The starting design was a nanobody against a peptidase A2 domain-containing protein from candidate division MSBL1. All structures and binding effects here are model predictions, and experiments might show something different.

Target: MDYDKDYFSKKPAPFLEVEISDPKSIQTTSEDAILDSGSFISTIPPHIAEELPLTIRGNPIPIYGELKETVYVCLSFLEFSFYKRIALWKLPKGHAVIGRDILNELKVVLDGKNFNFEIIDC

Starting nanobody: QVQLQESGGGLVQPGGSLRLSCAASGSPISTYITGWYRQPPGKQREWVATIRRSGSTSYADSVKGRFAISRDNAKNTVYLQMNDLKPEDTAVYYCNANRFGERSWGQGTQVTVSS

The two are predicted to dock like this:
């Protein structure tokens, strides 16, 4: 899978398309997500919660000193599906983040020299 | 940057059909996640349909079975075929293209379903 070479000041980054749904609904939306091992939790932009009937779950959690609402979602890509409680977070570019809550269940090879990456089934 | 231009809206009677077109320029539309949204009078914009880069599709429950999204890569155009139209389908319809979290919107096309 190739990095996106036009992302953020033209520093290539590992993106993939993910499907996001409420676990109780067949309605899905799609978003581009960055693989980010520096994030302890996966995130989606808040406007996704306005497009899907997502349920806010539990107390807000602190991320960088700000309280963020969380939602329970099914997050799917390739042949994988993950049922996770994730944060609503508005990044400047509006993309989603695949954090360590998901990445720690996968083997991922980042090849920064060739601007590609692989997701290997465990 | 991709630029989007919707067309094909209009006035139609209940039970009628319309086909909306979203012509893209500046980039291949096939490199984007694309979809249709609508804003009914006095209501928030709501999602209608999505076509993924793979060509797979998803629909809101309110339109499933009546609407079909498609893409013609050669014409750089995304379509929304709307059948069995109902008064509640009255809205401004917007085309959206999303790549890496950056969303581009068209100007919208009005669809009015009225007897």
């Amino acid at each position: 899978m190739d990095y996106d070479k036009d992302y953020f000041s033209k520093k290539p980054a590992p993106f993939l398309e993910v499907e996001i749904s409420d676990p109780k609904s067949i309605q899905t939306t799609s978003e581009d997500a960055i693989l980010d091992s520096g994030s302890f939790i996966s995130t989606i932009p808040p406007h996704i919660a306005e497009e899907l009937p997502l349920t806010i779950r539990g107390n807000p959690i602190p991320i960088y000193g700000e309280l963020k609402e969380t939602v329970y979602v099914c997050l799917s890509f390739l042949e994988f599906s993950f049922y996770k409680r994730i944060a609503l977070w508005k990044l400047p570019k509006g993309h989603a983040v695949i954090g360590r809550d998901i990445l720690n269940e996968l083997k991922v090879v980042l090849d920064g020299k060739n601007f590609n990456f692989e997701i290997i089934d465990c | 940057q991709v630029q989007l231009q919707e067309s094909g809206g209009g006035l139609v009677q209940p039970g009628g059909s319309l086909r909306l077109s979203c012509a893209a320029s500046g980039s291949p539309i096939s490199t984007y996640i694309t979809g249709w949204y609508r804003q009914p009078p006095g209501k928030q914009r709501e999602w209608v349909a999505t076509i993924r880069r793979s060509g797979s599709t998803s629909y809101a429950d309110s339109v499933k079975g009546r609407f079909a999204i498609s893409r013609d890569n050669a014409k750089n155009t995304v379509y929304l075929q709307m059948n069995d139209l109902k008064p509640e389908d009255t809205a401004v319809y917007y085309c959206n293209a999303n790549r890496f979290g950056e969303r581009s919107w068209g100007q919208g096309t009005q669809v009015t379903v009225s007897s």

Numbering is sequential along each chain and follows no antibody scheme. The nanobody sat across a largely acidic face of strands and loops. From CDR1, I33 packed against target E17, S30 and E31, while R52 and R53 in CDR2 formed salt bridges with target E17, E19 and D32. CDR3 reached target D4, F15, E31, D32, H47 and K93, and the framework touched the target's I26–T28 stretch and helical E51.

## Mutant 1: I33S+F100G+E102D

I33S+F100G+E102D was strongly disfavored by the calculation, with no reliable pose. Besides shrinking I33, it removed the F100 ring from target D4, F15 and D32 and shortened E102, which had paired with target K93. Any of these losses could have contributed.

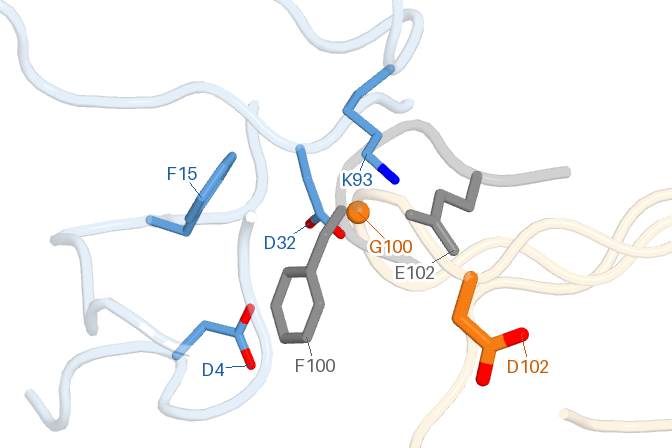
F100G and E102D laid onto the earlier pose near target D4, F15, D32 and K93, with old side chains gray, new ones orange and target residues blue. The close-ups each come from a single predicted structure, whose polar contacts are dashed; the text counts only contacts that most of the models share.

## Mutant 2: R103N

By the model, R103N was much less likely to bind. This CDR3 arginine had formed a salt bridge with target E31 and a hydrogen bond with H47. Short, neutral asparagine could not supply the charge pair, which may explain why no convincing complex emerged.

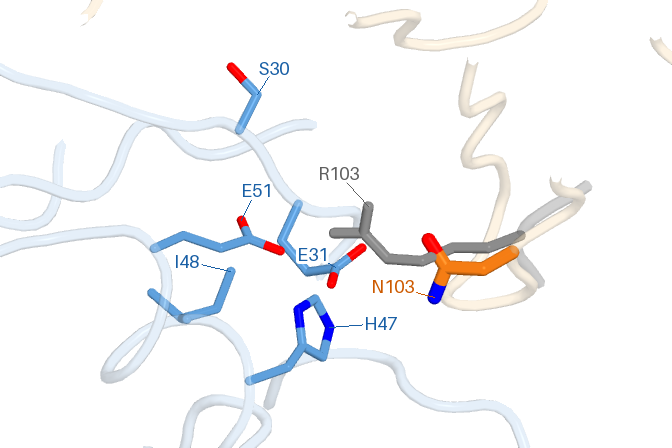
R103N near target E31, H47 and E51.

## Mutant 3: G101Y

The calculation heavily disfavored G101Y and found no dependable placement. The CDR3 glycine had only grazed target E31, D32 and K93–H95. Perhaps this version of the loop, with F100 next door, could not accommodate another ring.

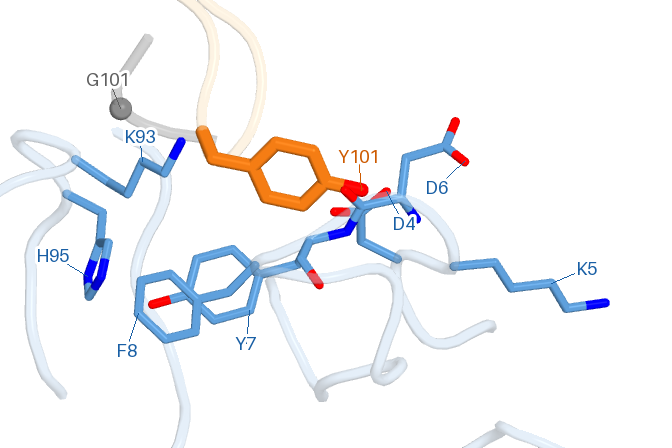
G101Y laid onto the earlier pose near target D4, Y7, K93 and H95.

## Mutant 4: N98K+R99K+F100G

N98K+R99K+F100G was far more likely to bind, by the model, and became the working design. N98 had hydrogen-bonded to target E31, whereas K98 formed a salt bridge with it and a hydrogen bond to the S30 backbone. Position 99 remained peripheral, and G100 gave up the ring's packing but kept the backbone hydrogen bond to target D32.

Other contacts rearranged too. Binder R103 left target H47 for G94 and H95, binder E102 lost its backbone bond to target K93, and binder I33 gained contact with target D32. A lysine beside E31 makes chemical sense, but the three mutations share the credit.

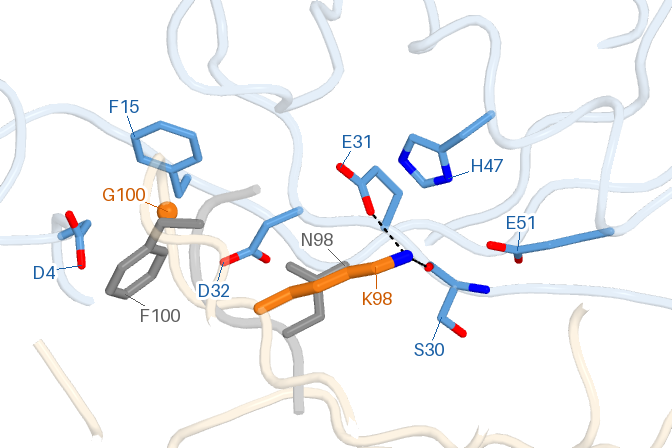
F100G and N98K near target F15, S30, E31 and D32.

## Mutant 5: T50I

T50I was favored by the calculation and carried forward. Threonine at this CDR2 position had hardly reached target S30, while isoleucine packed against it. The larger side chain probably filled a small gap, outweighing the loss of binder I33's contact with target D32.

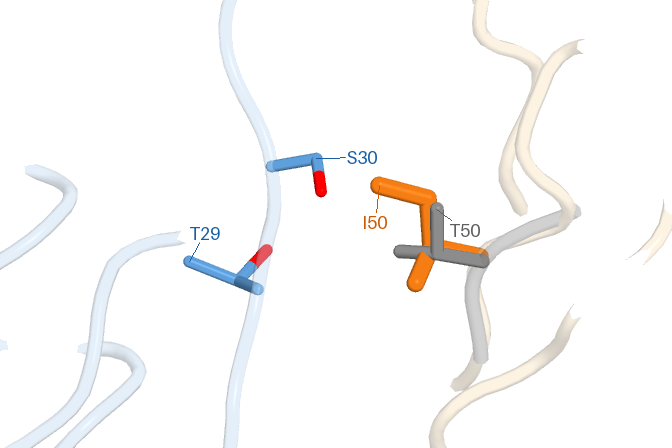
T50I beside target T29 and S30.

## Mutant 6: R103N

This time R103N left the predicted binding essentially unchanged, and the arginine was kept. N103 merely brushed target K93, giving up the E31 salt bridge and the G94 and H95 contacts. Binder K98 also lost its bond to the target S30 backbone, while binder I33 regained contact with target D32. The contrast with mutant 2 suggests that K98, now also paired with target E31, had made the arginine dispensable.

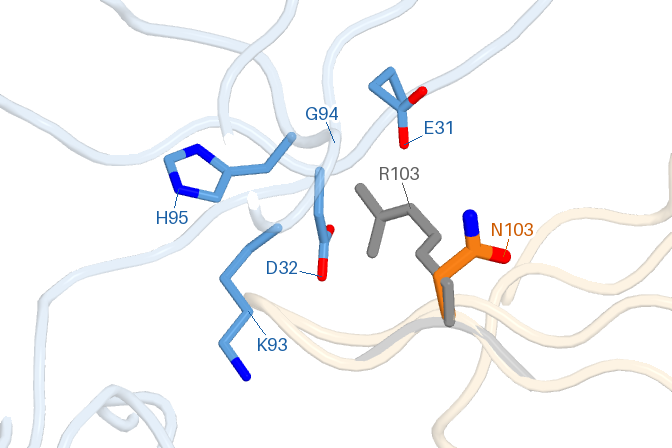
R103N near target E31, K93, G94 and H95.

## Mutant 7: R53Y+G100R+R103T

With R53Y+G100R+R103T, the modelled likelihood of binding fell sharply and no trustworthy pose remained. The mutant removed the positive partners of target E17 and D32 at position 53 and of E31 at 103, and put a long side chain where G100 approached target D32. Since losing R103 had just been tolerated, the other two mutations are likelier suspects.

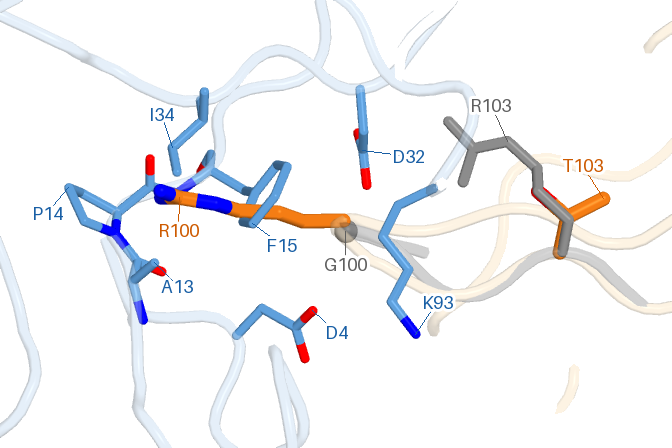
G100R and R103T laid onto the earlier pose near target F15, D32 and K93.

## Mutant 8: I33Q

I33Q was strongly disfavored, and the calculation could not settle on a complex. Isoleucine had lain against the target strands at E17, S30 and E31. Even polar residues offer carbon atoms to pack on, and a compact hydrophobic side chain apparently suited that surface better than a flexible amide.

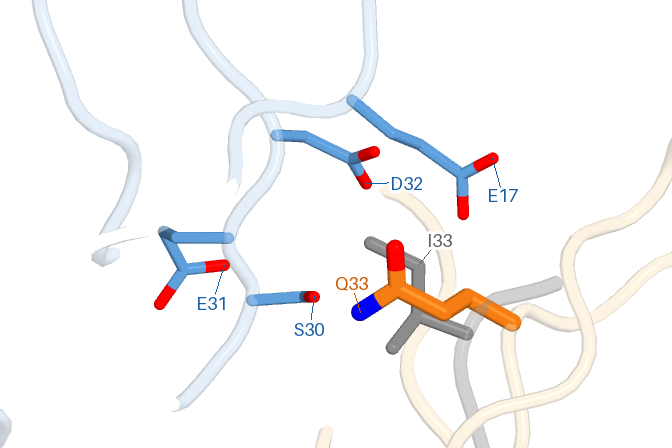
I33Q near target E17, S30, E31 and D32.

## Mutant 9: Y59F

The model was indifferent to Y59F, so tyrosine stayed. Both rings at this CDR2 position only skimmed target Q27, and the hydroxyl seemed to contribute little.

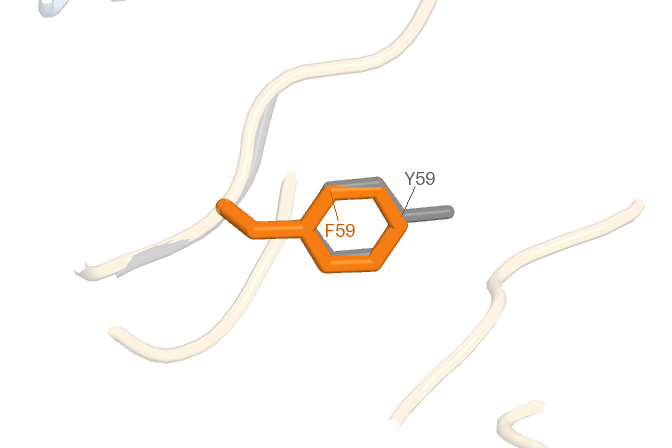
Close-up of Y59F, with no target residue near enough to be drawn.

## Mutant 10: G101Y

On this background, G101Y was more likely to bind, by the model, and it joined the working design. The glycine's backbone hydrogen bond to target D4 gave way to a ring packed against target F15, K93 and H95, a good match for two rings and a lysine's carbon chain. Binder K99 also gained a salt bridge with target D4.

The same mutation had been strongly disfavored in mutant 3, when binder F100 occupied target F15. Removing that ring may have made room for this one, although other positions had changed as well.

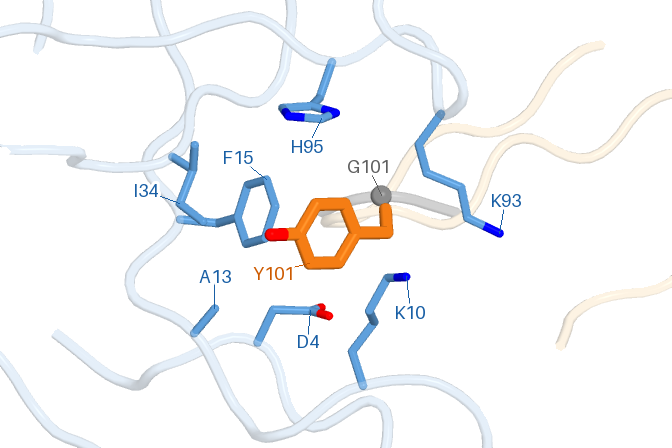
G101Y near target D4, F15, K93 and H95.

## Mutant 11: R52N

The calculation disfavored R52N. Arginine had made a salt bridge with target E19, hydrogen bonds to T28 and S30, and packing contacts with E17 and S30. Asparagine kept only the E17 packing, and binder S58 lost a hydrogen bond to target T28. New contacts from binder R53 to target E17 and binder Y59 to target Q27 apparently did not compensate.

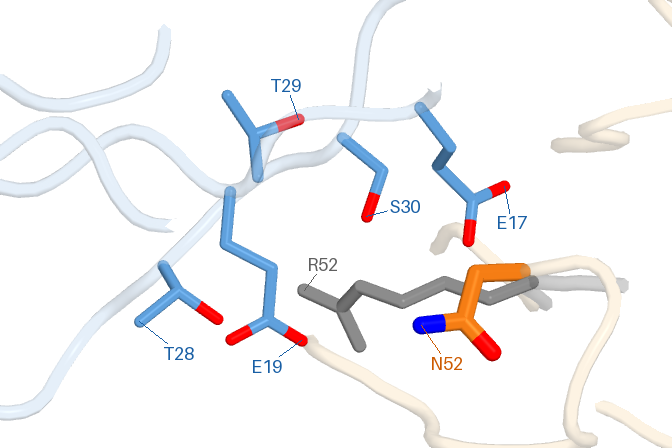
R52N near target E17, E19, T28 and S30.

## Mutant 12: I50H+K99R+R103H

I50H+K99R+R103H came out much less likely to bind in the model. H50 traded packing on target S30 for a hydrogen bond. R99 lost the salt bridge to target D4 and only grazed Y7, and H103 made no lasting contact. Losing two charge pairs along with the hydrophobic packing plausibly added up, but the effects cannot be separated.

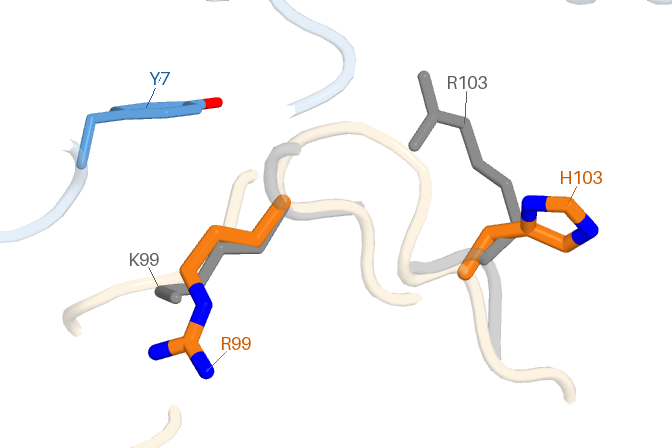
R103H and K99R near target Y7, with the old binder laid onto the new pose.

## Mutant 13: S58D+K99Y+Y101N

S58D+K99Y+Y101N was disfavored by a wide margin in the calculation. The pose shifted, and none of the new residues held a stable contact. Gone were the hydrogen bonds from CDR2's S58 to target T28, the salt bridge to target D4 and the ring against target F15, K93 and H95. An aspartate may also have been unwelcome near this acidic face.

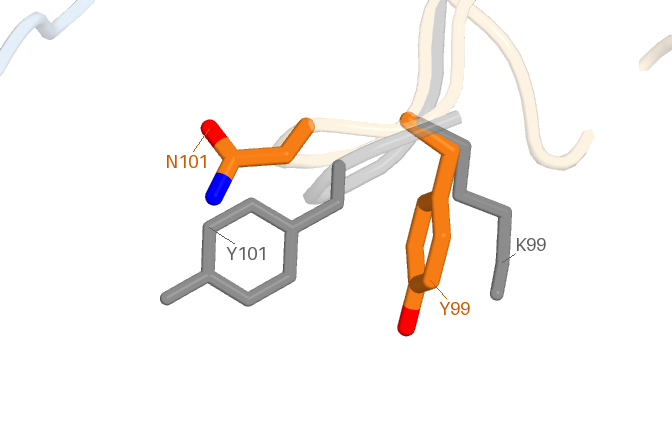
Y101N and K99Y, with the old binder laid onto the new pose and no target residue near enough to be drawn.

## Mutant 14: K98N+Y101G+E102D

The model rated K98N+Y101G+E102D less likely to bind. N98 offered target E31 only a hydrogen bond, G101 lost the ring's packing, and binder K99 parted from target D4. D102 gained a salt bridge and a backbone hydrogen bond with target K93, where E102 had made no persistent contact. That gain seemingly fell short of the combined losses.

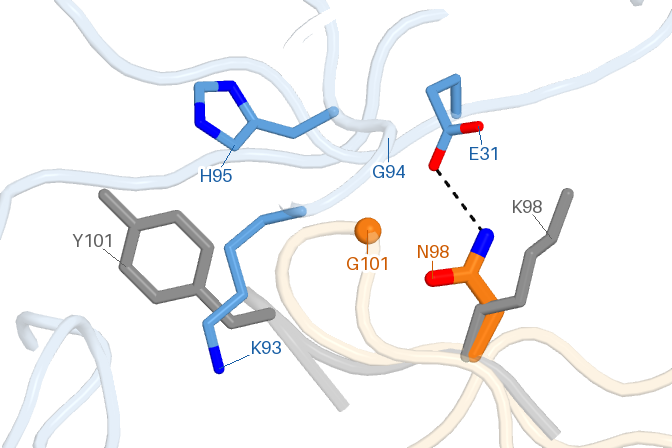
Y101G and K98N near target E31, K93, G94 and H95, with the old binder laid onto the new pose.

## Mutant 15: I33S+I50T+Y101G

I33S+I50T+Y101G was heavily disfavored by the calculation, leaving no credible pose. It trimmed packing side chains from all three CDRs, two over the target strands around S30 and one beside target F15. Earlier designs had docked with T50 and G101, which casts suspicion on I33S, though it was never tested alone.

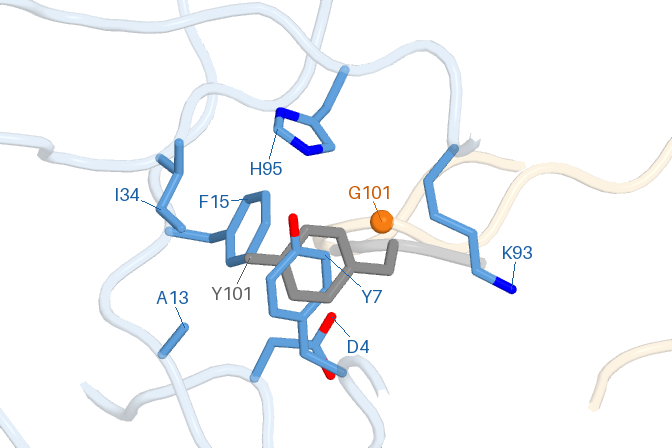
Y101G near target F15, K93 and H95.

## Mutant 16: R52Q

R52Q made binding far less likely, by the model, and yielded no reliable complex. Like asparagine, glutamine can hydrogen-bond but lacks the charge to pair with target E19. The contacts do not explain why it fared worse than asparagine.

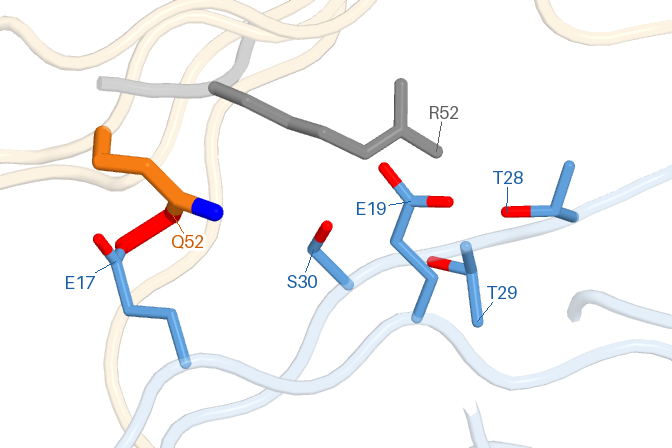
R52Q near target E17, E19, T28 and S30.

## Mutant 17: S58L

The calculation strongly disfavored S58L. Serine had hydrogen-bonded to both the backbone and side chain of target T28. Leucine packed against T28 and T29 instead, and binder R52 lost its own bond to T28. Despite extra packing elsewhere, this loop seemed to need a small polar partner.

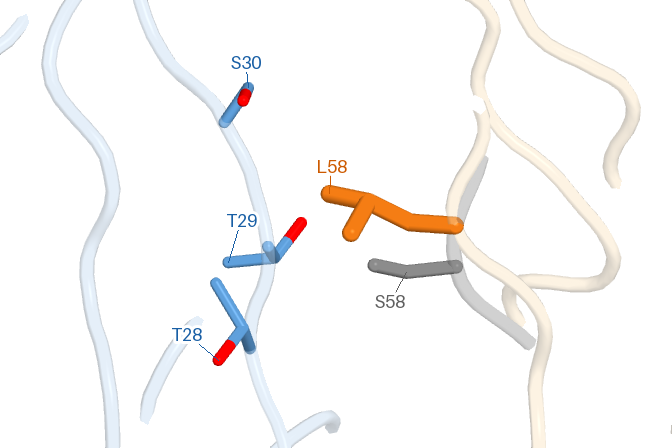
S58L beside target T28, T29 and S30.

## Mutant 18: R52I

For R52I, the model put the chance of binding much lower and could not place the nanobody with confidence. Isoleucine could provide neither the salt bridge to target E19 nor the side-chain hydrogen bonds to T28 and S30. All three replacements therefore pointed to a need for arginine's charge and reach.

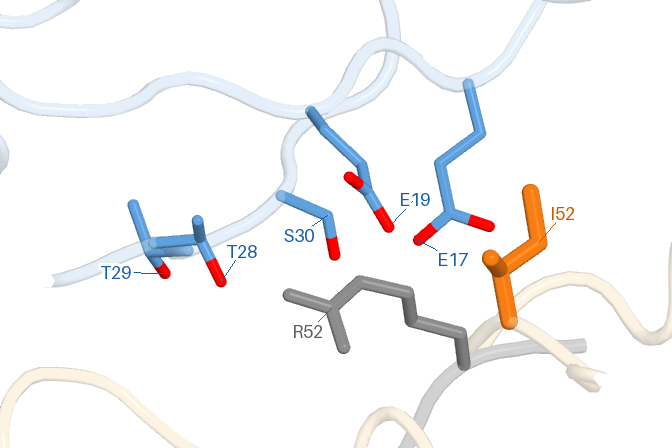
R52I near target E17, E19, T28 and S30.

## Mutant 19: R53D

R53D was strongly disfavored by the calculation, with no convincing pose. Arginine had bridged target E17 and D32. Reversing its charge removed both salt bridges and probably set up repulsion among three carboxylates.

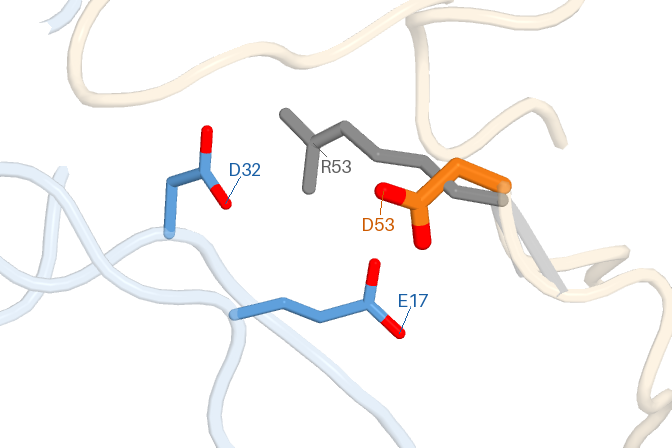
R53D laid onto the earlier pose near target E17 and D32.

## The overall best design

The best design was mutant 10, carrying T50I+N98K+R99K+F100G+G101Y. The calculation strongly favored it over the start and modelled its interface with confidence.

Final nanobody: QVQLQESGGGLVQPGGSLRLSCAASGSPISTYITGWYRQPPGKQREWVAIIRRSGSTSYADSVKGRFAISRDNAKNTVYLQMNDLKPEDTAVYYCNAKKGYERSWGQGTQVTVSS

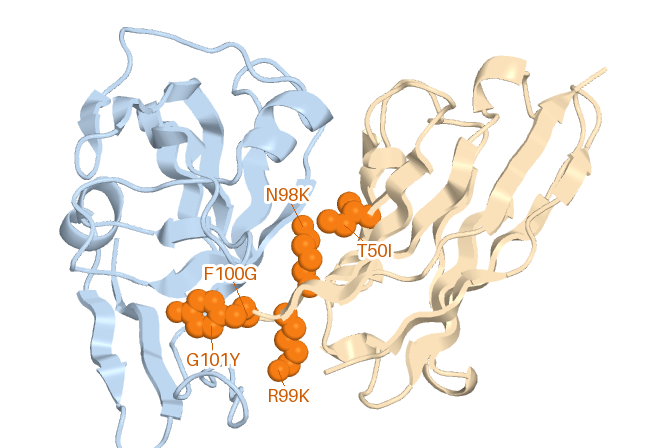
The final complex, with the target pale blue, the binder pale orange and side chains that differ from the start as orange spheres.

The predictions favored positive side chains facing the target's acidic residues: binder R52 at E19, R53 between E17 and D32, and lysines at 98 and 99 near E31 and D4, though neither lysine was tested alone. Binder R103 was essential to the starting prediction but replaceable by asparagine in a design with K98.

They also favored isoleucines at binder positions 33 and 50 over the target's S30 region, a small hydrogen-bonding serine at 58 against target T28, and tyrosine at 101 against target F15, K93 and H95, with glycine beside it at 100. The changes to avoid, by the model, were neutral residues at 52, an acid at 53, polar replacements at 33, hydrophobic bulk at 58, and adjacent rings at 100 and 101.